Mutations in a minibinder against a bacterial nucleotidyltransferase domain-containing protein

Target, a bacterial nucleotidyltransferase domain-containing protein: MISRITNGTISNHIAGLCQSIVDKFRPHKVILFGSYAYGTPAPDSDIDLLVVMPYAGKEMEKMVEVRRLLDSSMPVDVLVKTPHQIEEQIGLGDLFINEVLEKGKVLYEAGDS

Starting binder: QSERERLIDEFFKKNPGPDMKFAKALLRALLNGDLPPPPPPDDDDDDYYYYYYYAYYNSHVQFMAMKALRVVEEALQ

Predicted structure:
Amino acid sequence: MISRITNGTISNHIAGLCQSIVDKFRPHKVILFGSYAYGTPAPDSDIDLLVVMPYAGKEMEKMVEVRRLLDSSMPVDVLVKTPHQIEEQIGLGDLFINEVLEKGKVLYEAGDS
Amino acid sequence: QSERERLIDEFFKKNPGPDMKFAKALLRALLNGDLPPPPPPDDDDDDYYYYYYYAYYNSHVQFMAMKALRVVEEALQ
């Protein structure tokens, strides 16, 4: 009973966030990570997204820009990385990004729409 | 201002970790509009330089700084 309320509505909300990112930014890839991808989400859990795309300017300011353009009734956090940054961080042994890529759920990939 | 600092301290008290001093520093830089361009690669280990290097190259630190920014801003609304 309780699971029906959360699962259907949350999936639609996450899909809507992904579509909004795709429409506004035309990313290479959008990945869901954290509790909604491979954890045990609670009612107050954040939606965590990795957006892989080229961008100009300062990385952290781009992350703020992307998050602020999303219209969400739920808490959403966004990482934004270029494909080159992803390659570099894997090579440096960044455990966090590696876990996101291994366990995350790919919501969108360019050429796979 | 003092409410903002209290909220920052409260967030990182609830989210402890060895690298969270870097996330807190990055958050303060974001709030003050003081993010410099990323430093060039260098073999010096200056603490000031090191904090901003972490801000641009450690994805967990970036993620926690972004989460803290959202939580603090929402609490101030």

All structures and effects on binding here were computed rather than measured, and reflect how a structure prediction model judged each interface.

1. The first candidate carried L35F, A55I, Q62H and F63M and was predicted to impair binding, so the starting design remained the baseline. In binder helix 4, His62 kept a hydrogen bond to target Glu59 but lost the one to Lys81, while Met63 gave up phenylalanine's contact with target Asp48. The binder's loop residue Phe35 traded a backbone hydrogen bond to target Lys58 for packing, and Ile55 made no lasting contact. The lost hydrogen bonds may have outweighed the added packing.

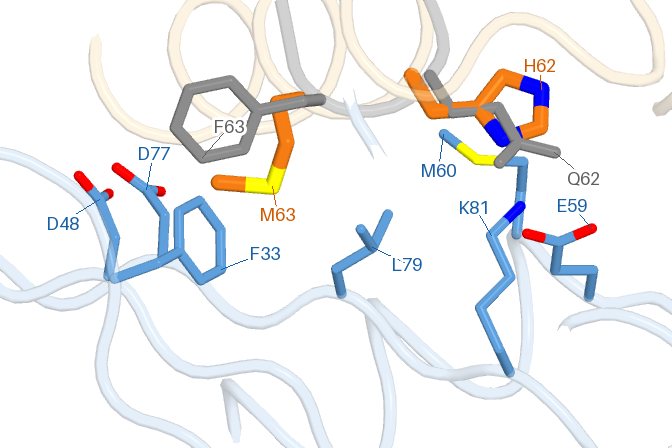
Binder mutations F63M and Q62H, with old side chains in gray, new ones in orange, and target residues including Phe33, Asp48, Glu59 and Lys81 in blue. Only one of the repeated predictions is pictured each time, with dashes for its possible hydrogen bonds; a bond that most other predictions lack is treated as absent in the text.

2. A65Y and K67R, both in helix 4, brought a large predicted loss, and the binder could no longer be placed reliably. Its Lys67 had formed salt bridges with target Asp46, Asp48 and Asp77, and its Ala65 had grazed target Met60. Arginine preserves the charge, so its broader tip or the bulk of tyrosine may have fitted poorly.

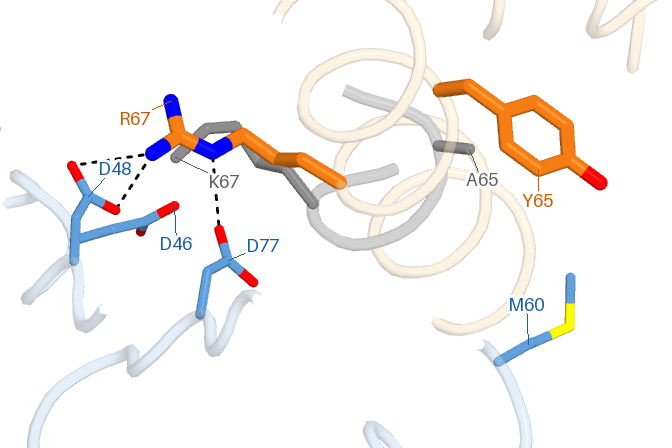
K67R and A65Y with target Asp46, Asp48, Met60 and Asp77.

3. Together, L26R and R70K were predicted to be severely damaging, leaving the binding mode uncertain. The first put a charge in helix 2 where leucine had rested against hydrophobic target Met60. The second shortened a helix 4 side chain that had bridged target Asp46 and Asp77. Either could have been responsible.

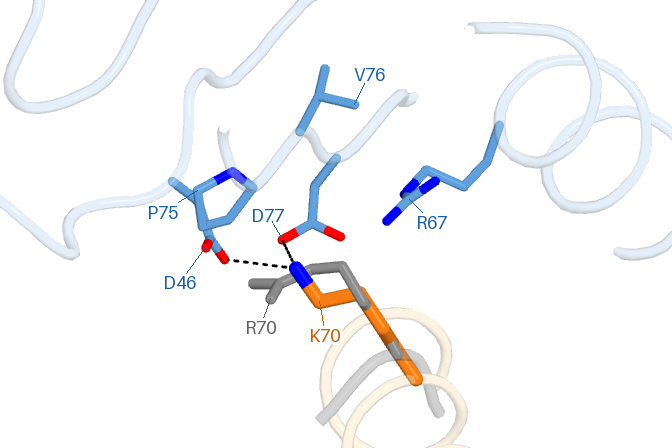
R70K with target Asp46, Arg67, Pro75 and Asp77.

4. Pairing S59A with R70K was predicted to destabilize the complex greatly. In binder helix 4, Ala59 exchanged serine's hydrogen bonds to target Asp94 for contact with Phe96 and Ile97. Binder Lys70 kept the salt bridge to target Asp46 and found the backbone of Met74, but lost Asp77 and Pro75. A single ammonium group probably spans two carboxylates less readily than arginine's wide guanidinium.

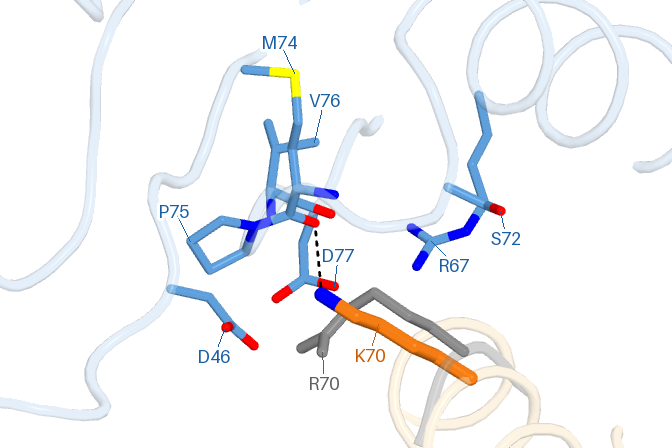
R70K with target Asp46, Arg67, Met74, Pro75 and Asp77.

5. The candidate with Y52R and S59P was predicted to improve binding and became the baseline. Binder Pro59 replaced the hydrogen bonds to target Asp94 with packing against that residue, Lys81, Gln89, Phe96 and Ile97, although binder Leu35 and Tyr57 lost backbone hydrogen bonds. Position 52, in helix 3, had no persistent contact before or after. Proline, whose rigid ring often suits the start of a helix, was the likelier contributor, but it was not tested alone.

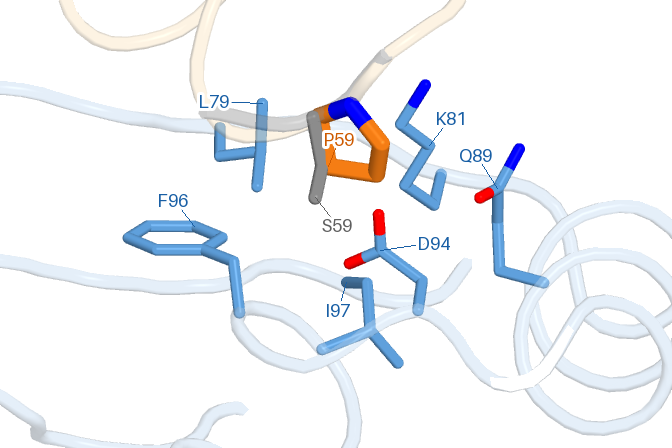
S59P with target Lys81, Gln89, Asp94, Phe96 and Ile97.

6. With Y54F, L69S, R70I and E73D, the binder underperformed heavily in silico and had no dependable placement. Isoleucine could not replace binder Arg70's salt bridges, and aspartate shortened the reach of binder Glu73, the helix 4 partner of target Arg68. Binder Tyr54 and Leu69 had been peripheral, making the disturbed ion pairs the more plausible cause.

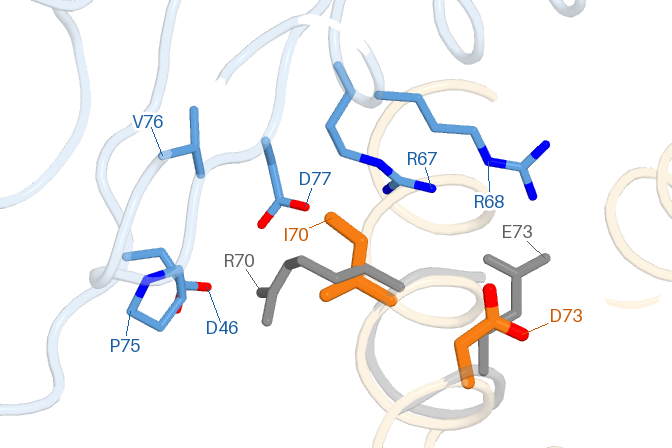
R70I and E73D laid onto the baseline's pose, with target Asp46, Arg67, Arg68 and Asp77.

7. F22Y, Y57K, N58D and F63H were predicted to be tolerated, with no clear gain, and were not retained. Binder His63 preserved most of phenylalanine's packing and added a hydrogen bond to target Asp48. Possibly offsetting this, the binder's loop residue Asp58 lay near the like charge of target Asp94, and binder Lys67 lost its bridges to target Asp48 and Asp77. Binder positions 22 and 57 made little or no contact.

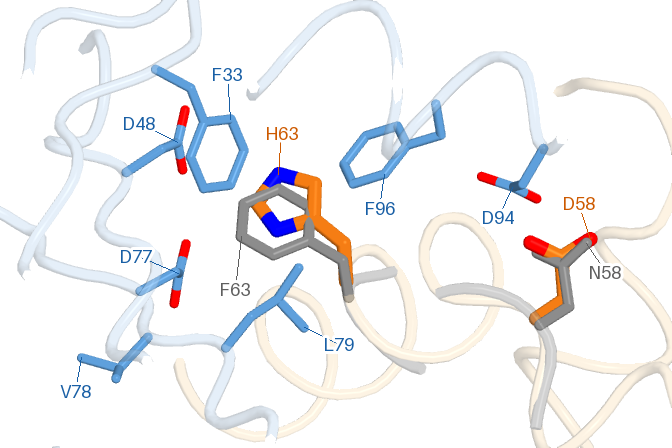
F63H and N58D with target Phe33, Asp48, Leu79, Asp94 and Phe96.

8. P37D, P38E, Y49M and F63H produced a predicted gain, and all four entered the baseline. Binder Asp37 gave a previously unengaged loop position a salt bridge to target Lys58. Binder His63 again hydrogen-bonded to target Asp48 while lying against Phe33, Leu79 and Phe96, as a polar ring can at a hydrophobic patch with an acidic rim. The binder's Leu35 and Tyr57 regained their backbone hydrogen bonds, its Pro59 and Lys67 shed some contacts, and its Glu38 and Met49 stayed unengaged. Since F63H had also appeared in a neutral candidate, the loop's new anchor may have made the difference.

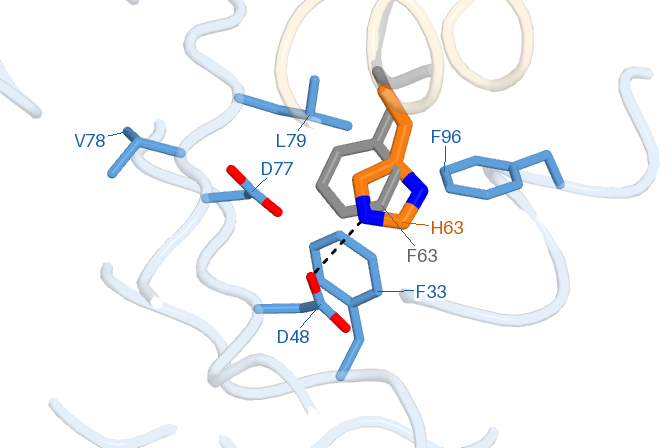
F63H with target Phe33, Asp48, Leu79 and Phe96.

9. Predicted binding was essentially unchanged by L26A and Y57Q, and the baseline stood. Binder Ala26 largely withdrew from target Met60, while binder Leu30 picked up target Glu61 and Val64. In binder helix 3, Gln57 kept the backbone hydrogen bond to target Lys81 but lost Glu59 and Gln89. Both original side chains seemed dispensable, perhaps because neighbors compensated.

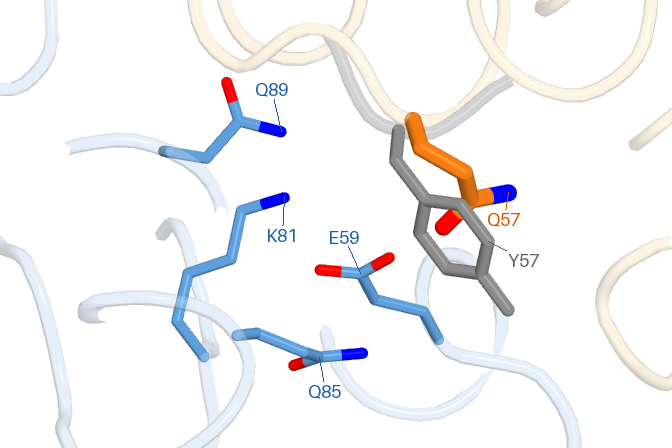
Y57Q with target Glu59, Lys81, Gln85 and Gln89.

10. Combining Y56H, P59K, M66L and E73H was predicted to impair binding sharply, and no trustworthy complex emerged. In helix 4, binder Met66 had lain against target Met60, Met63 and Val64, a surface that branched leucine might follow less well. The candidate also put a charge where proline had met target Phe96 and removed the acid facing target Arg68. Binder Tyr56 had been marginal, but the effects could not be separated.

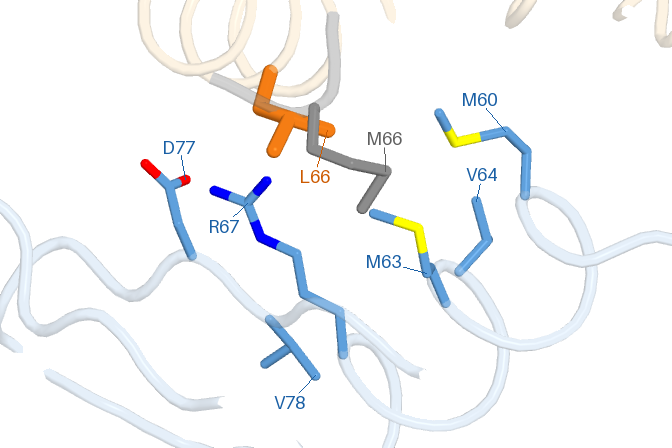
M66L with target Met60, Met63, Val64 and Arg67.

11. L35I, Y56F, L69S and R70Q gave a large predicted loss, with the binder's position unresolved. Neutral glutamine could not reproduce binder Arg70's salt bridges to target Asp46 and Asp77, which was a likely cause. Altering binder Leu35, which had touched target Lys58 and Met60, may have added to it, whereas binder Tyr56 and Leu69 had only brushed the surface.

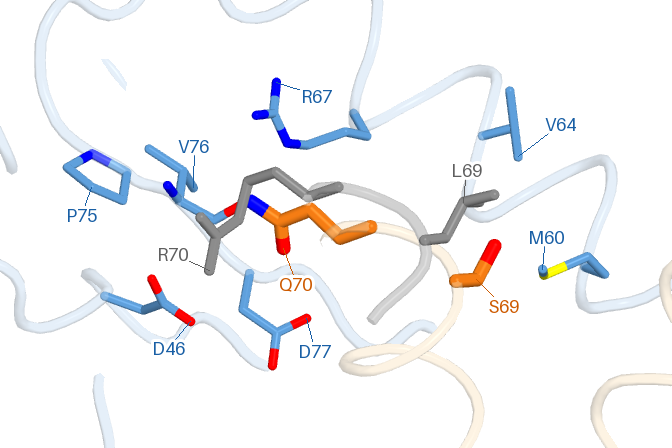
R70Q and L69S with target Asp46, Val64, Arg67 and Asp77.

12. The mutations L26F, P36A, Y57L and E73M were predicted to be highly damaging. Binder Phe26 and Leu30 no longer held target Met60, and the loop bearing Ala36 lost binder Leu35's grip on target Lys58. Binder Leu57 lacked the earlier backbone hydrogen bonds, and Met73 could not form the salt bridge to target Arg68. A few gains along helix 4 apparently failed to offset this widespread loosening.

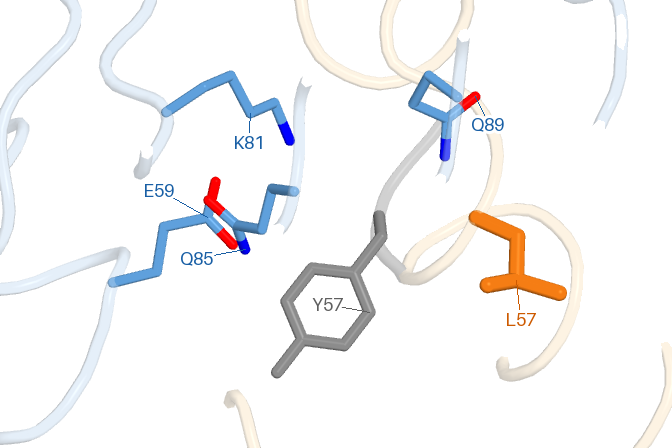
Y57L with target Glu59, Lys81, Gln85 and Gln89.

13. A candidate bearing L35I and E73K underperformed the baseline by a wide margin in silico. Binder Ile35 retained the backbone hydrogen bond to target Lys58 and the contact with Met60, whereas binder Lys73 lost the pairing with target Arg68. Charge reversal was the simpler explanation, though binder Tyr57 also lost its bond to target Lys81.

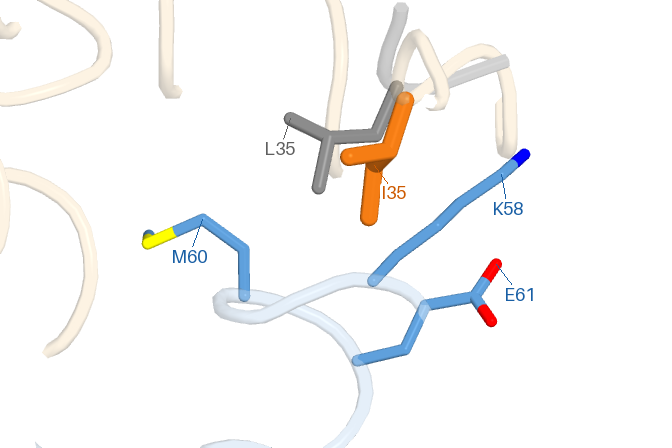
L35I with target Lys58, Met60 and Glu61.

14. D37R and R70E were predicted to destabilize the complex severely, and no reliable arrangement was found. Both reversed a salt-bridging charge. In the baseline geometry, binder Arg37 would face target Lys58 and binder Glu70 would face target Asp46 and Asp77, so repulsion was plausible at both sites.

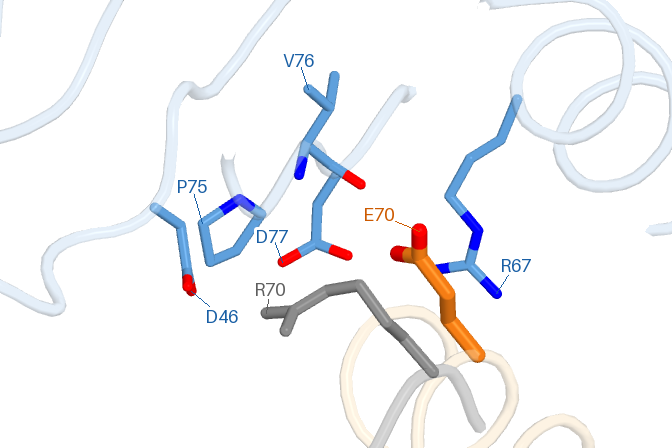
R70E laid onto the baseline's pose, with target Asp46, Arg67, Pro75 and Asp77.

15. L26A with R70K led to a steep predicted loss. Binder Ala26 only skimmed target Met60, and binder Lys70 held target Asp46 alone, losing Asp77, Arg67 and Pro75. Because L26A had been tolerated in candidate 9, the result pointed to R70K, suggesting that arginine's reach and shape mattered beyond its charge.

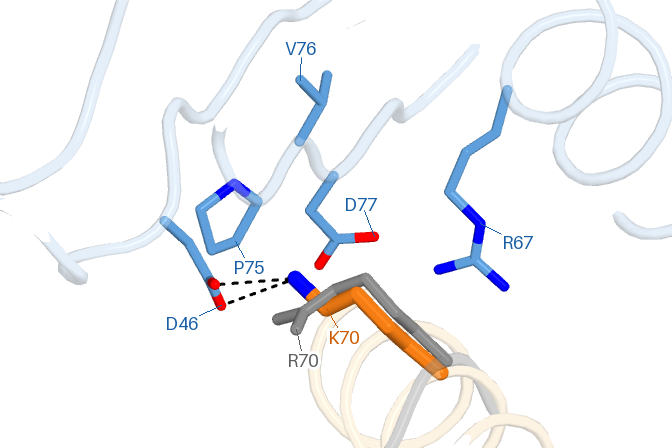
R70K with target Asp46, Arg67, Pro75, Val76 and Asp77.

16. Q1P, P40A, Y54K and Y57Q were predicted to be neutral and were not carried forward. In binder helix 3, Lys54 gained a salt bridge to target Glu88, while Gln57 again lost target Glu59 and Gln89. The two loop mutations lay outside the interface. The new ion pair may have been worth little, or may have balanced the lost contacts.

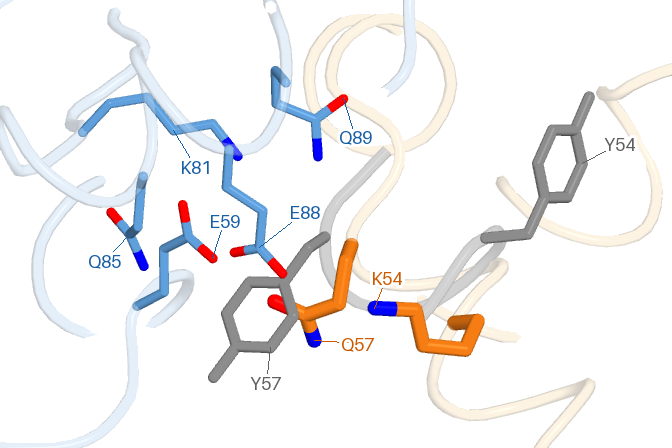
Y57Q and Y54K with target Glu59, Lys81, Glu88 and Gln89.

17. Introducing Y56F and P59L was predicted to impair binding. Binder Leu59 kept target Phe96 but exchanged Gln89 and Asp94 for Leu79 and Lys81, while binder Phe56, in helix 3, lost only a glancing contact with target Lys58. Proline's compactness or backbone constraint may thus have been more useful than a larger hydrophobic group.

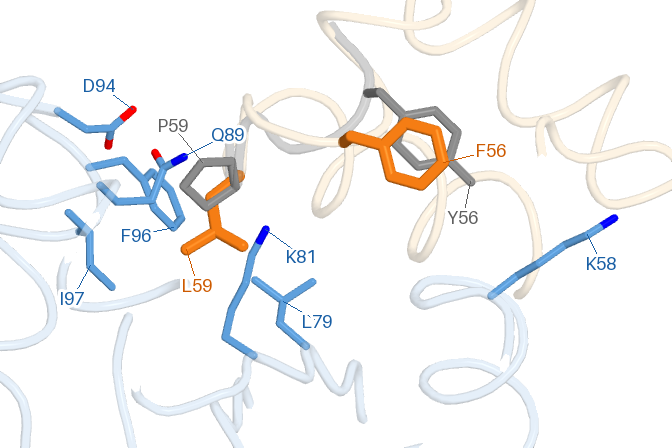
P59L and Y56F with target Lys58, Leu79, Lys81, Gln89, Asp94 and Phe96.

18. The candidate with L26I and E73R underperformed in silico. Binder Ile26 still met target Met60, though binder Leu30 no longer did. Binder Arg73 turned the salt bridge with target Arg68 into a meeting of like charges, probably the greater cost.

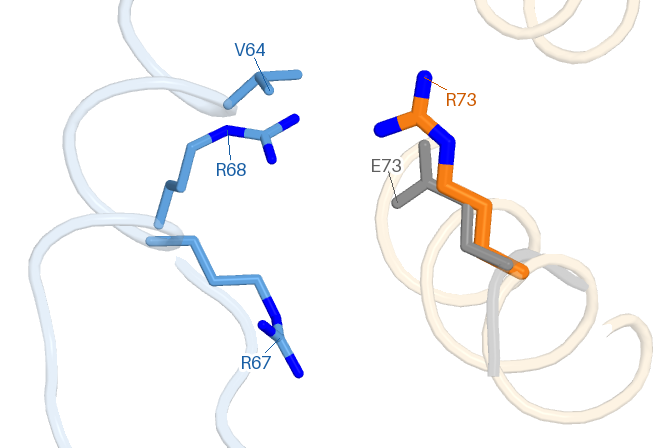
E73R with target Val64, Arg67 and Arg68.

The best design overall was candidate 8, which carried P37D, P38E, Y49M, Y52R, S59P and F63H. It outperformed the starting binder in silico, and its interface was modelled with confidence.

Final binder: QSERERLIDEFFKKNPGPDMKFAKALLRALLNGDLPDEPPPDDDDDDYMYYRYYAYYNPHVQHMAMKALRVVEEALQ

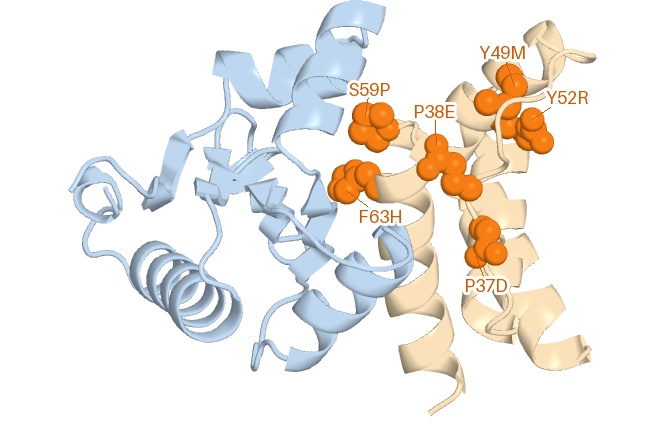
The final complex, with the target in pale blue, the binder in pale orange, and side chains that differ from the start as orange spheres.

The predictions favored an interface carried by binder helix 4, with charges complementary to the target's: arginine at 70 for target Asp46 and Asp77, lysine at 67 for the same acidic patch, and glutamate at 73 for target Arg68. Toward the start of that helix, the preferred design had compact proline at 59 and a ring at 63 beside target Phe96, with histidine also reaching target Asp48. Glutamine at 62 hydrogen-bonded to target Glu59 and Lys81, and flexible methionine at 66 covered target Met60, Met63 and Val64. Support came from binder Leu30 and Leu35 around target Met60 and from an acid at loop position 37 facing target Lys58, while binder positions 26 and 57 accepted some change.

Mutations were always tested in groups, so these preferences remain inferences. The predictions argued most consistently against replacing binder Arg70, even with lysine, or binder Glu73, whether by shortening it, neutralizing it or reversing its charge, and more tentatively against a larger side chain at binder position 59.